User: The target is a UPF0033 domain-containing protein.

Target sequence: MSEEIKVDLEIDCSGLSCPLPILKTKKAINSLTEGQVLKVISTDPGSNQDMPSWSKRTGNPILKTEEEGGSFVYYIQSK

Starting antibody Fv, numbered sequentially along each chain (H: heavy, L: light, no prefix for the target): VH: QVQLVQSGAEVKKPGASVKVSCKAFGYLDDNSVIHWVRQAPGQGLEWVGWITLRGGFTNYAQKFQGRVTMTRDTSISTAYMELSRLRSDDTAVYYCARSSLFDMPFDIWGQGTMVTVSS VL: DIQMTQSPSSVSASVGDRVTIACRASESVDSSLNWYQQRPGKAPQLLIYAASNLHSGVPSRFSGSGSGTDFTLTINSLQPEDFATYYCQQDEDVPLTFGGGTKLEIK

This is the structural model for those sequences.
Amino acid sequence: MSEEIKVDLEIDCSGLSCPLPILKTKKAINSLTEGQVLKVISTDPGSNQDMPSWSKRTGNPILKTEEEGGSFVYYIQSK
Amino acid sequence: QVQLVQSGAEVKKPGASVKVSCKAFGYLDDNSVIHWVRQAPGQGLEWVGWITLRGGFTNYAQKFQGRVTMTRDTSISTAYMELSRLRSDDTAVYYCARSSLFDMPFDIWGQGTMVTVSS
Amino acid sequence: DIQMTQSPSSVSASVGDRVTIACRASESVDSSLNWYQQRPGKAPQLLIYAASNLHSGVPSRFSGSGSGTDFTLTINSLQPEDFATYYCQQDEDVPLTFGGGTKLEIK
Repeated sequence: MSEEIKVDLEIDCSGLSCPLPILKTKKAINSLTEGQVLKVISTDPGSNQDMPSWSKRTGNPILKTEEEGGSFVYYIQSK
Repeated sequence: QVQLVQSGAEVKKPGASVKVSCKAFGYLDDNSVIHWVRQAPGQGLEWVGWITLRGGFTNYAQKFQGRVTMTRDTSISTAYMELSRLRSDDTAVYYCARSSLFDMPFDIWGQGTMVTVSS
Repeated sequence: DIQMTQSPSSVSASVGDRVTIACRASESVDSSLNWYQQRPGKAPQLLIYAASNLHSGVPSRFSGSGSGTDFTLTINSLQPEDFATYYCQQDEDVPLTFGGGTKLEIK
């Protein structure tokens, strides 16, 4: 049994194209307090470039990335 | 530091097409998004759509879907908006404006391009 | 589509007055609300982003407040150069949408 990351908020960006997933991620993370975790689901391969770039620029680290059935899942901690 | 300079005024007949250019001077980050916004005489602002520089991804307001095409040529730092099947109610000043992928406020605007559609 | 409603559509005020302009969204936009100033014959310019943040170079007499659906732009101690039209704009979701504008006239 693996330890699961505690998720405080989840947003589903499936079907959205760049830059919409990153814009919604920014908006959702602004509603969180320091240390809380946002789970983002995206079907856009561009997110694999945009999410790390945004994380680095803003200091909101990506704790984990998953890929399942054409979806990319990002676990992002609010700074 | 970045300036957006648009192509000159256009006069067109109904049914024609127009292509407006928006050239960036200075450094334009490849995370930039170029928006097109129009303003009919005496009226408010209306968002037409955007194009991302990095991937060329577009999103158009529903009323323009099928008539507008946005492109960019990153080698010359220029974005384009082409509007087809022009009608008299397309008469407006067309602005290009810049945001980033990460912050959507339009922090830099072009000077505007007047497009007049009359018979 | 998220509709943005501004009020009033126009306002007359004197130099030195405090002016308040309202903007209402048809559904929550959280803090994703920007304000632009457009002087006659000019392109719009960004004043305030994310509801309350002053853009670089904007005088401190401008302020923004609100979240969700109700937003306010306030100009303290109105100056002659503030004669312009003001637009709110939501960037929460596509299509991006503007309010109808508020024309500020100086008496």

Every structure and outcome here reflects a computed view of the interface rather than an experiment.

What does L:Ser32Ile + L:Asp93Ala do?

Advisor: Predicted affinity falls sharply. In the parent, L:Ser32 hydrogen-bonds to target Lys27, while L:Asp93 has no stable partner. Isoleucine's side chain cannot form that bond, which may matter, but the variant has no reliable placement on the target and neither mutation is isolated.

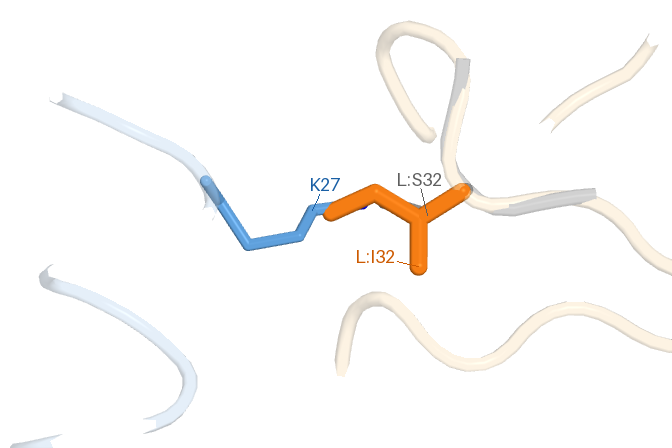
L:Ser32Ile is overlaid on the parent's pose near Lys27, with the old side chain gray, the new one orange and the target residue blue. Throughout, dashed lines are the polar contacts of just the one model drawn; some don't hold up in repeat predictions, and the text doesn't count them.

User: What about H:Thr52Ile + H:Asp103Leu?

Advisor: The predicted effect is strongly negative. The parent rests H:Thr52 against target Pro19 and pairs H:Asp103 with Lys26. Leucine removes the charge behind that salt bridge, and isoleucine adds bulk beside the proline. Either could contribute, but no dependable binding geometry emerges to show how.

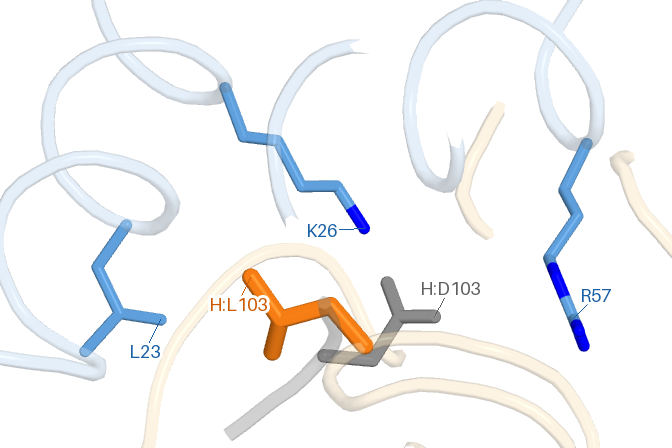
H:Asp103Leu is shown with target Leu23, Lys26 and Arg57.

User: How does H:Leu101Ile + L:Asp30Asn fare?

Advisor: Predicted affinity rises, and this variant becomes the parent. Where H:Leu101 touches only target Pro19, isoleucine reaches Cys18, Pro19 and Asp50. L:Asn30 grazes Lys27, whereas the aspartate has no lasting contact. Branching closer to the backbone may fit this patch better, though the mutations are not separated. The gain comes despite losing the H:Asp103 bridge to Lys26 and the H:Met104 contact with Leu23.

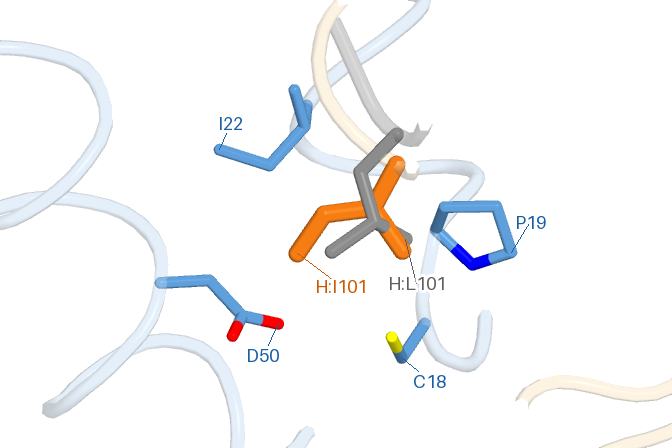
H:Leu101Ile appears beside target Cys18, Pro19, Ile22 and Asp50.

User: What happens with H:Phe57Leu + L:Asp93Lys?

Advisor: The modelled interface deteriorates badly, so the parent stays. H:Phe57 covers target Ser17 and Cys18, while leucine keeps only Cys18. L:Asp93 bridges to Lys24 in this parent, but lysine finds no partner, and neighboring L:Val94 loses Leu20. A positive charge facing a lysine-rich helix is a plausible cause, and added contacts from H:Phe102 and H:Asp103 do not compensate.

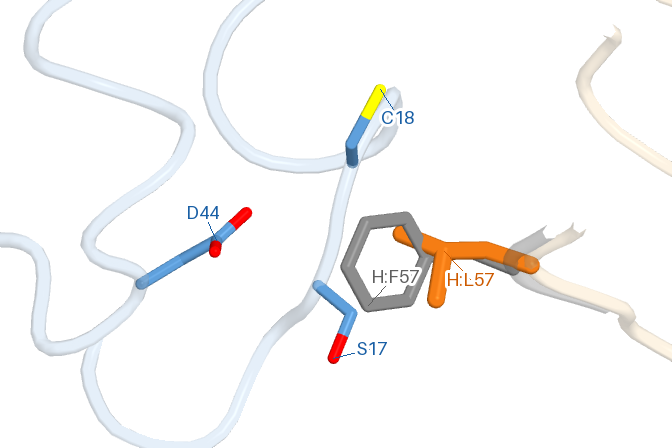
H:Phe57Leu is drawn with target Ser17, Cys18 and Asp44.

User: And L:Asp91Trp?

Advisor: The modelled interface improves greatly, and the mutation is carried forward. Aspartate only brushes target Leu23, whereas tryptophan lies against Leu23 and Lys26. Its broad ring probably covers the leucine and the lysine's hydrocarbon stem. Around it, H:Trp50 gains contact with Leu23, and Lys26 gains a hydrogen bond from L:Ser32 and a salt bridge from L:Glu92, although L:Asp93 loses Lys24.

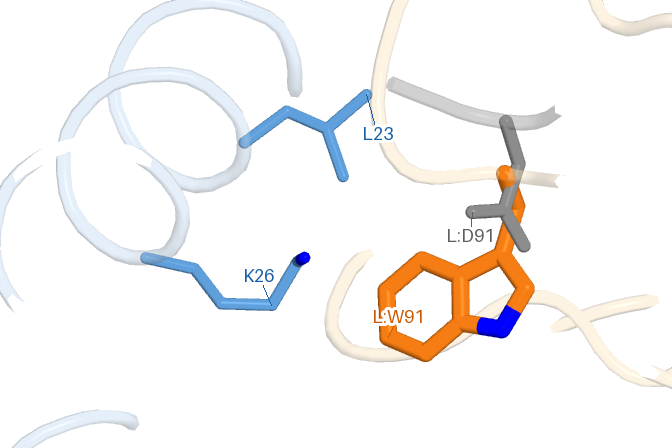
L:Asp91Trp is shown beside target Leu23 and Lys26.

User: What does H:Phe102Lys do?

Advisor: Predicted affinity drops steeply. This phenylalanine in CDR-H3 sits against target Asp50, Ser53, Trp54 and Arg57. Lysine keeps only Arg57, placing like charges together. Lost aromatic packing and repulsion probably both count, outweighing a new hydrogen bond from H:Arg54 to Gln49.

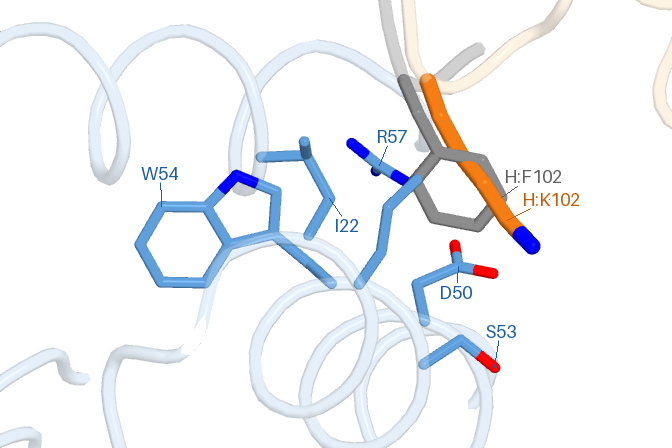
H:Phe102Lys appears among target Ile22, Asp50, Ser53, Trp54 and Arg57.

User: How about H:Phe57Asp + L:Glu92Ser?

Advisor: The predicted effect is neutral, and the parent is retained. Aspartate keeps the phenylalanine's contacts with target Ser17 and Cys18. Serine gives up the glutamate's bridge to Lys26 and only skims Leu23 and Lys27, while L:Ser32 loses its hydrogen bond. New salt bridges, L:Glu27 to Lys27 and L:Asp93 to Lys24, may balance those losses.

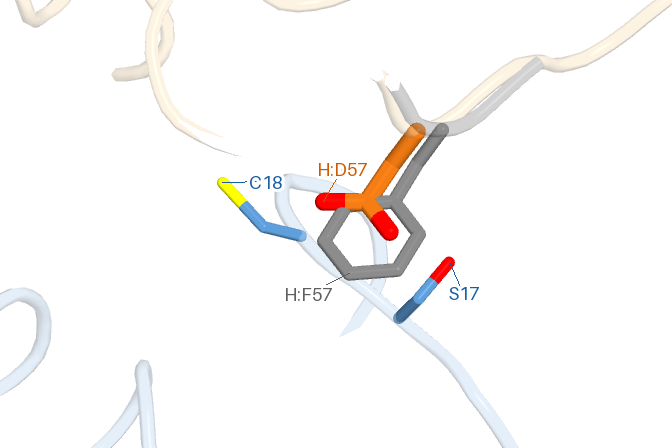
H:Phe57Asp is drawn beside target Ser17 and Cys18.

User: What comes of H:Met104Leu?

Advisor: Predicted affinity falls. Both side chains lean on target Leu23, so the contacts do not explain the difference. Flexible methionine may simply fit these particular surroundings more easily than branched leucine.

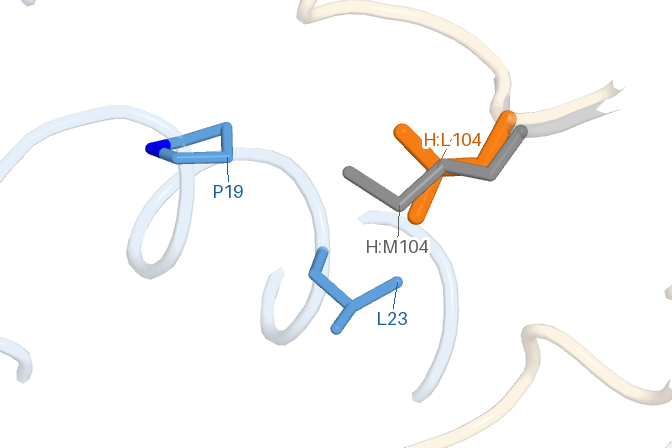
H:Met104Leu is shown with target Pro19 and Leu23.

User: And H:Arg54Gly + H:Phe102Met + H:Asp103Tyr + L:Ser32Arg?

Advisor: The predicted effect is heavily negative, with no trustworthy placement on the target. The mutations remove the side chains behind two salt bridges, H:Arg54 to Asp50 and H:Asp103 to Arg57, along with the ring against Trp54. They also put arginine where serine hydrogen-bonds to Lys26. Their individual costs cannot be separated.

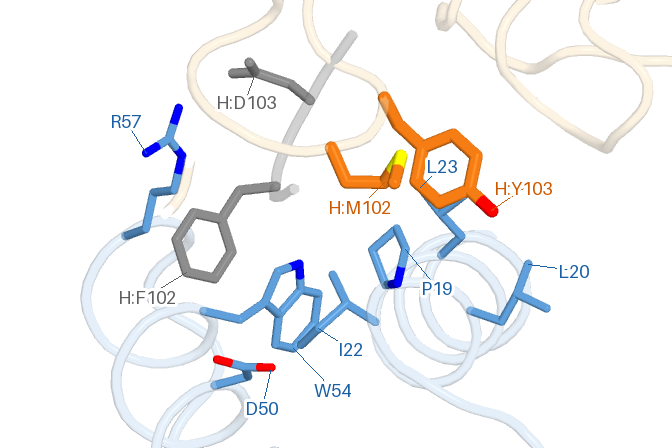
H:Phe102Met + H:Asp103Tyr is overlaid on the parent's pose, with target residues including Asp50, Trp54 and Arg57.

User: How does H:Met104Leu + L:Glu92Ser fare?

Advisor: The modelled interface deteriorates severely. Leucine hardly reaches target Leu23, which methionine contacts, and both H:Trp50 and L:Trp91 lose that residue too. Serine drops the bridge to Lys26 and most contact with Lys27, and the L:Ser32 hydrogen bond disappears. The loss exceeds that of H:Met104Leu alone, suggesting that the pair loosens this parent's packing around Leu23.

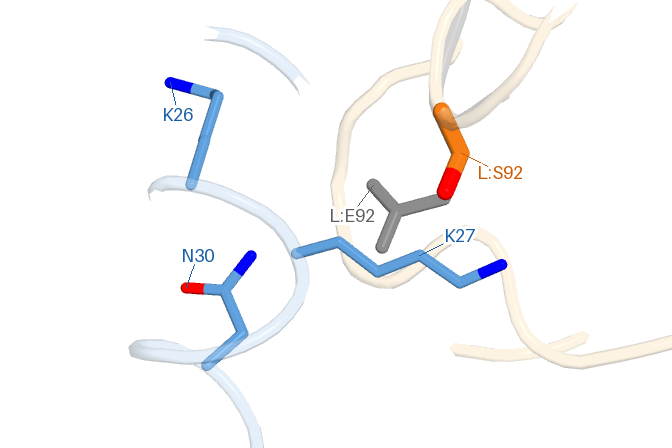
L:Glu92Ser appears with target Lys26, Lys27 and Asn30.

User: What about H:Phe102Asp + L:Trp91Glu?

Advisor: Predicted affinity falls a long way. Both acids find partners: H:Asp102 bridges to target Arg57, hydrogen-bonds to Ser53 and touches Trp54, while L:Glu91 bridges to Lys26. However, two large rings are gone, L:Glu92 loses Lys26, and H:Phe57 loses Cys18. The new ion pairs probably cannot repay the lost packing and the cost of stripping water from charged groups.

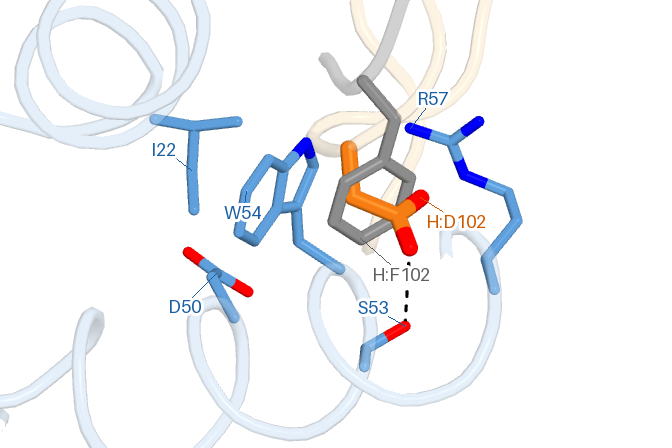
H:Phe102Asp is drawn among target Ile22, Asp50, Ser53, Trp54 and Arg57.

User: What does L:Asn30Asp do?

Advisor: Predicted affinity is essentially unchanged, so the parent keeps asparagine. Both similarly sized side chains rest against the target's Asn30, and aspartate adds a hydrogen bond without evident benefit. This hints that H:Leu101Ile matters more in the earlier pair, though the background differs.

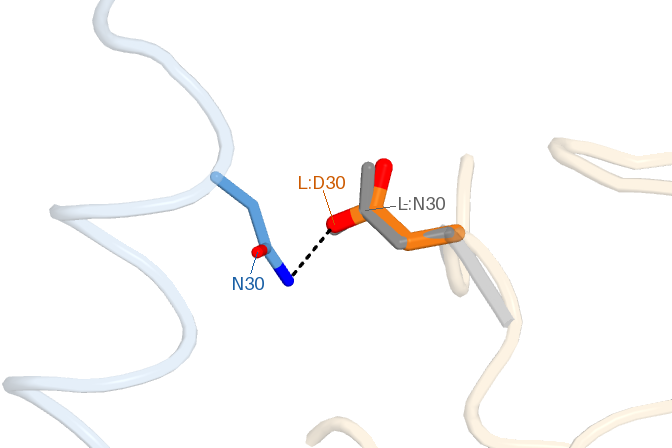
L:Asn30Asp is shown beside target Asn30.

User: And H:Met104Leu + H:Pro105Tyr + L:Trp91Asp + L:Glu92Ser?

Advisor: The predicted effect is positive, and all four mutations pass into the new parent. H:Leu104 keeps target Leu23, but L:Asp91 and L:Ser92 make only glancing contacts in place of the tryptophan's packing and the glutamate's salt bridge. H:Trp50 loses Leu23 and L:Ser32 loses Lys26. In exchange, Lys26 pairs with H:Asp103 and forms a backbone hydrogen bond with H:Phe102, while L:Glu27 bridges to Lys27.

Neither H:Pro105 nor H:Tyr105 consistently touches the target. Replacing the rigid proline might let CDR-H3 settle differently, but no variant isolates it. Two of these mutations are costly as a pair in the previous parent, so context evidently matters.

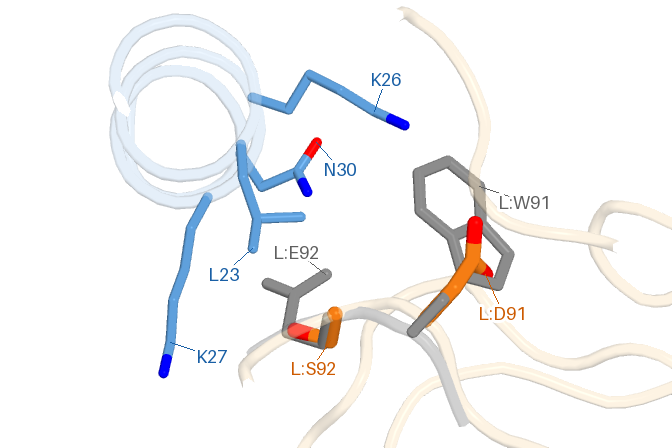
L:Glu92Ser + L:Trp91Asp appears with target Leu23, Lys26, Lys27 and Asn30.

User: What happens with H:Phe57Asp?

Advisor: Predicted affinity holds level, and the parent stays. Phenylalanine touches target Ser17 and Cys18, while aspartate keeps only Ser17. Together with the earlier neutral variant containing this mutation, that suggests this CDR-H2 position does not need a ring.

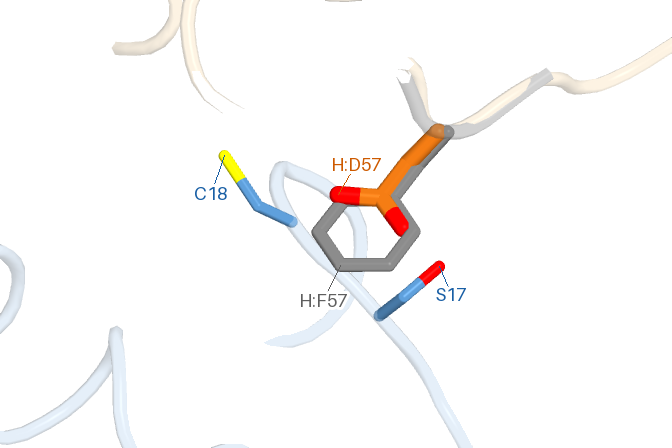
H:Phe57Asp is shown with target Ser17 and Cys18.

User: How about L:Asp93Gly?

Advisor: The modelled interface is about as good as before, and the mutation is not kept. Aspartate's salt bridge to target Lys27 gives way to a faint contact with Leu23. The bridge may be dispensable because L:Glu27 also pairs with that lysine.

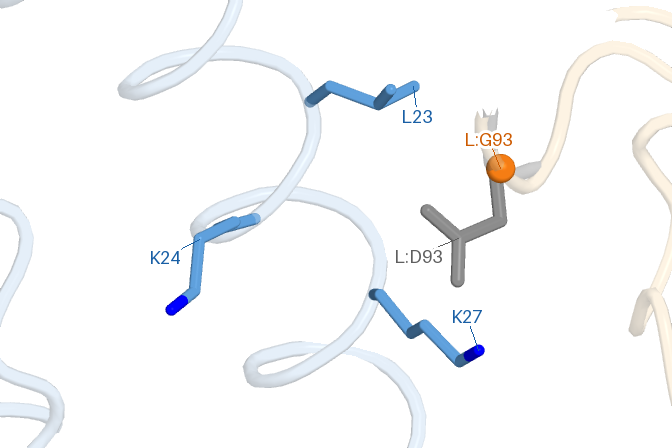
L:Asp93Gly is drawn near target Leu23, Lys24 and Lys27.

User: What comes of H:Phe102Val + L:Ser92Gly?

Advisor: The predicted effect is negative. Valine touches target Ile22, Asp50 and Trp54, but loses the phenylalanine's contacts with Ser53 and Arg57 and the backbone bond to Lys26. The H:Asp103 bridge to Lys26 also goes. Glycine, like serine, scarcely meets the target. Valine is probably too short to replace the ring, though added flexibility from glycine could contribute.

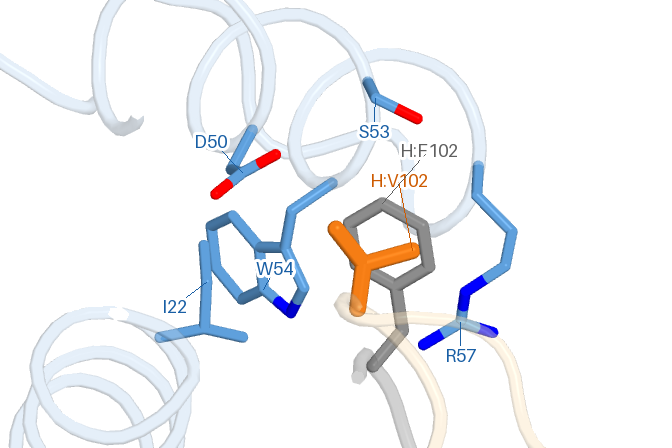
H:Phe102Val appears among target Ile22, Asp50, Ser53, Trp54 and Arg57.

User: How does H:Trp50Ile + H:Thr52Leu fare?

Advisor: Predicted affinity falls sharply. Tryptophan spans target Pro19 and Leu20, whereas isoleucine reaches only Pro19. Leucine preserves the threonine's contact with Cys18. H:Ile101 loses Asp50, and new contacts elsewhere, including H:Asn59 with Pro19, do not compensate. Losing the broad ring is a likely cost, but both variants that enlarge H:Thr52 fare poorly, so crowding there is also possible.

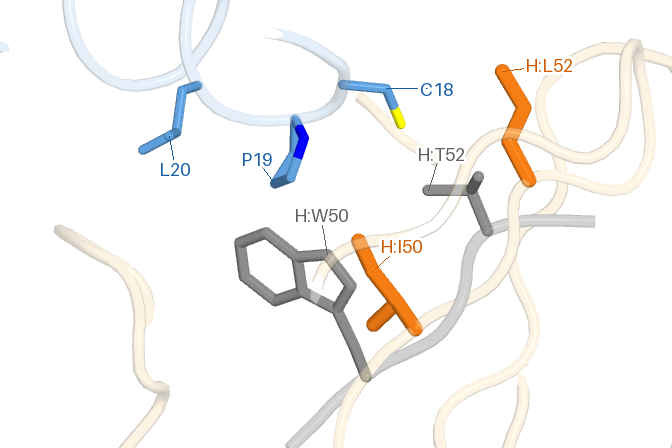
H:Trp50Ile + H:Thr52Leu is shown with target Cys18, Pro19 and Leu20.

User: What about H:Leu104Phe + L:Val29Ile + L:Asn30Asp + L:Ser92Tyr?

Advisor: The modelled interface deteriorates. Phenylalanine adds target Pro19 to the Leu23 contact, tyrosine presses on Lys27 where serine only grazes it, and aspartate trades packing for a hydrogen bond with target Asn30. Neither L:Val29 nor L:Ile29 holds a contact. Meanwhile, L:Glu27 loses its bridge to Lys27 and L:Val94 loses Leu20, so the larger rings may gain contacts by displacing useful ones.

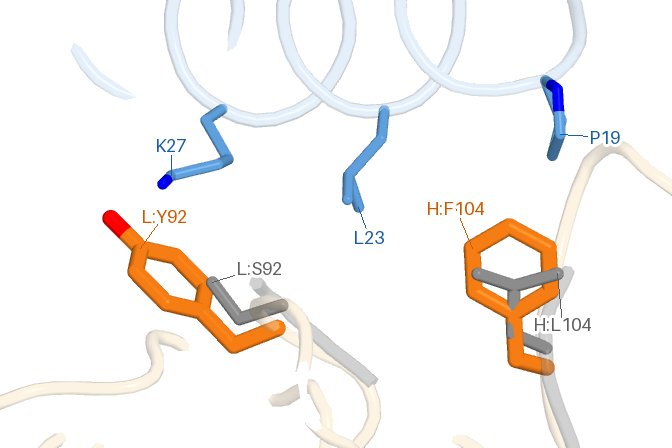
H:Leu104Phe + L:Ser92Tyr is drawn with target Pro19, Leu23 and Lys27.

User: Which design is best overall?

Advisor: It is the current parent, which differs from the start by H:Leu101Ile + H:Met104Leu + H:Pro105Tyr + L:Asp30Asn + L:Glu92Ser. Its predicted affinity is far higher than the starting design's, and its interface is modelled with confidence.

Its sequence: VH: QVQLVQSGAEVKKPGASVKVSCKAFGYLDDNSVIHWVRQAPGQGLEWVGWITLRGGFTNYAQKFQGRVTMTRDTSISTAYMELSRLRSDDTAVYYCARSSIFDLYFDIWGQGTMVTVSS VL: DIQMTQSPSSVSASVGDRVTIACRASESVNSSLNWYQQRPGKAPQLLIYAASNLHSGVPSRFSGSGSGTDFTLTINSLQPEDFATYYCQQDSDVPLTFGGGTKLEIK

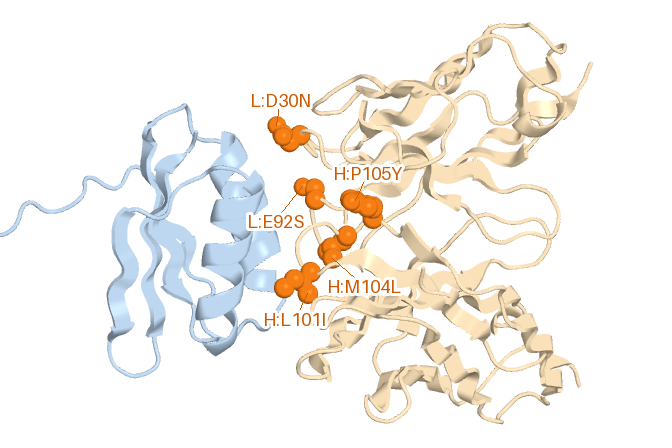
The whole final complex shows the target in pale blue, the binder in pale orange and side chains that differ from the start as orange spheres.

User: What does this target want from a binder?

Advisor: The predictions favor a hydrophobic center supplied mostly by the heavy chain. The clearest preference is for the aromatic H:Phe102 against target Asp50, Ser53, Trp54 and Arg57. Branched H:Ile101 and small H:Thr52 meet the Cys18 loop, broad H:Trp50 covers Pro19 and shares Leu20 with L:Val94, and an aliphatic side chain at H:104 meets Leu23. The choice of methionine or leucine there appears to depend on its neighbors. Likewise, L:Trp91 helps greatly in one background yet is absent from the best design.

Around that center, they favor complementary charges: H:Arg54 for Asp50, H:Asp103 for Lys26, and light-chain acids for Lys27. There is room for aspartate at H:57 or L:30, and for glycine at L:93. They disfavor variants that put positive charges near the target's lysines or Arg57, or replace H:Phe102 or H:Trp50 with smaller or charged side chains, even when new contacts form in exchange.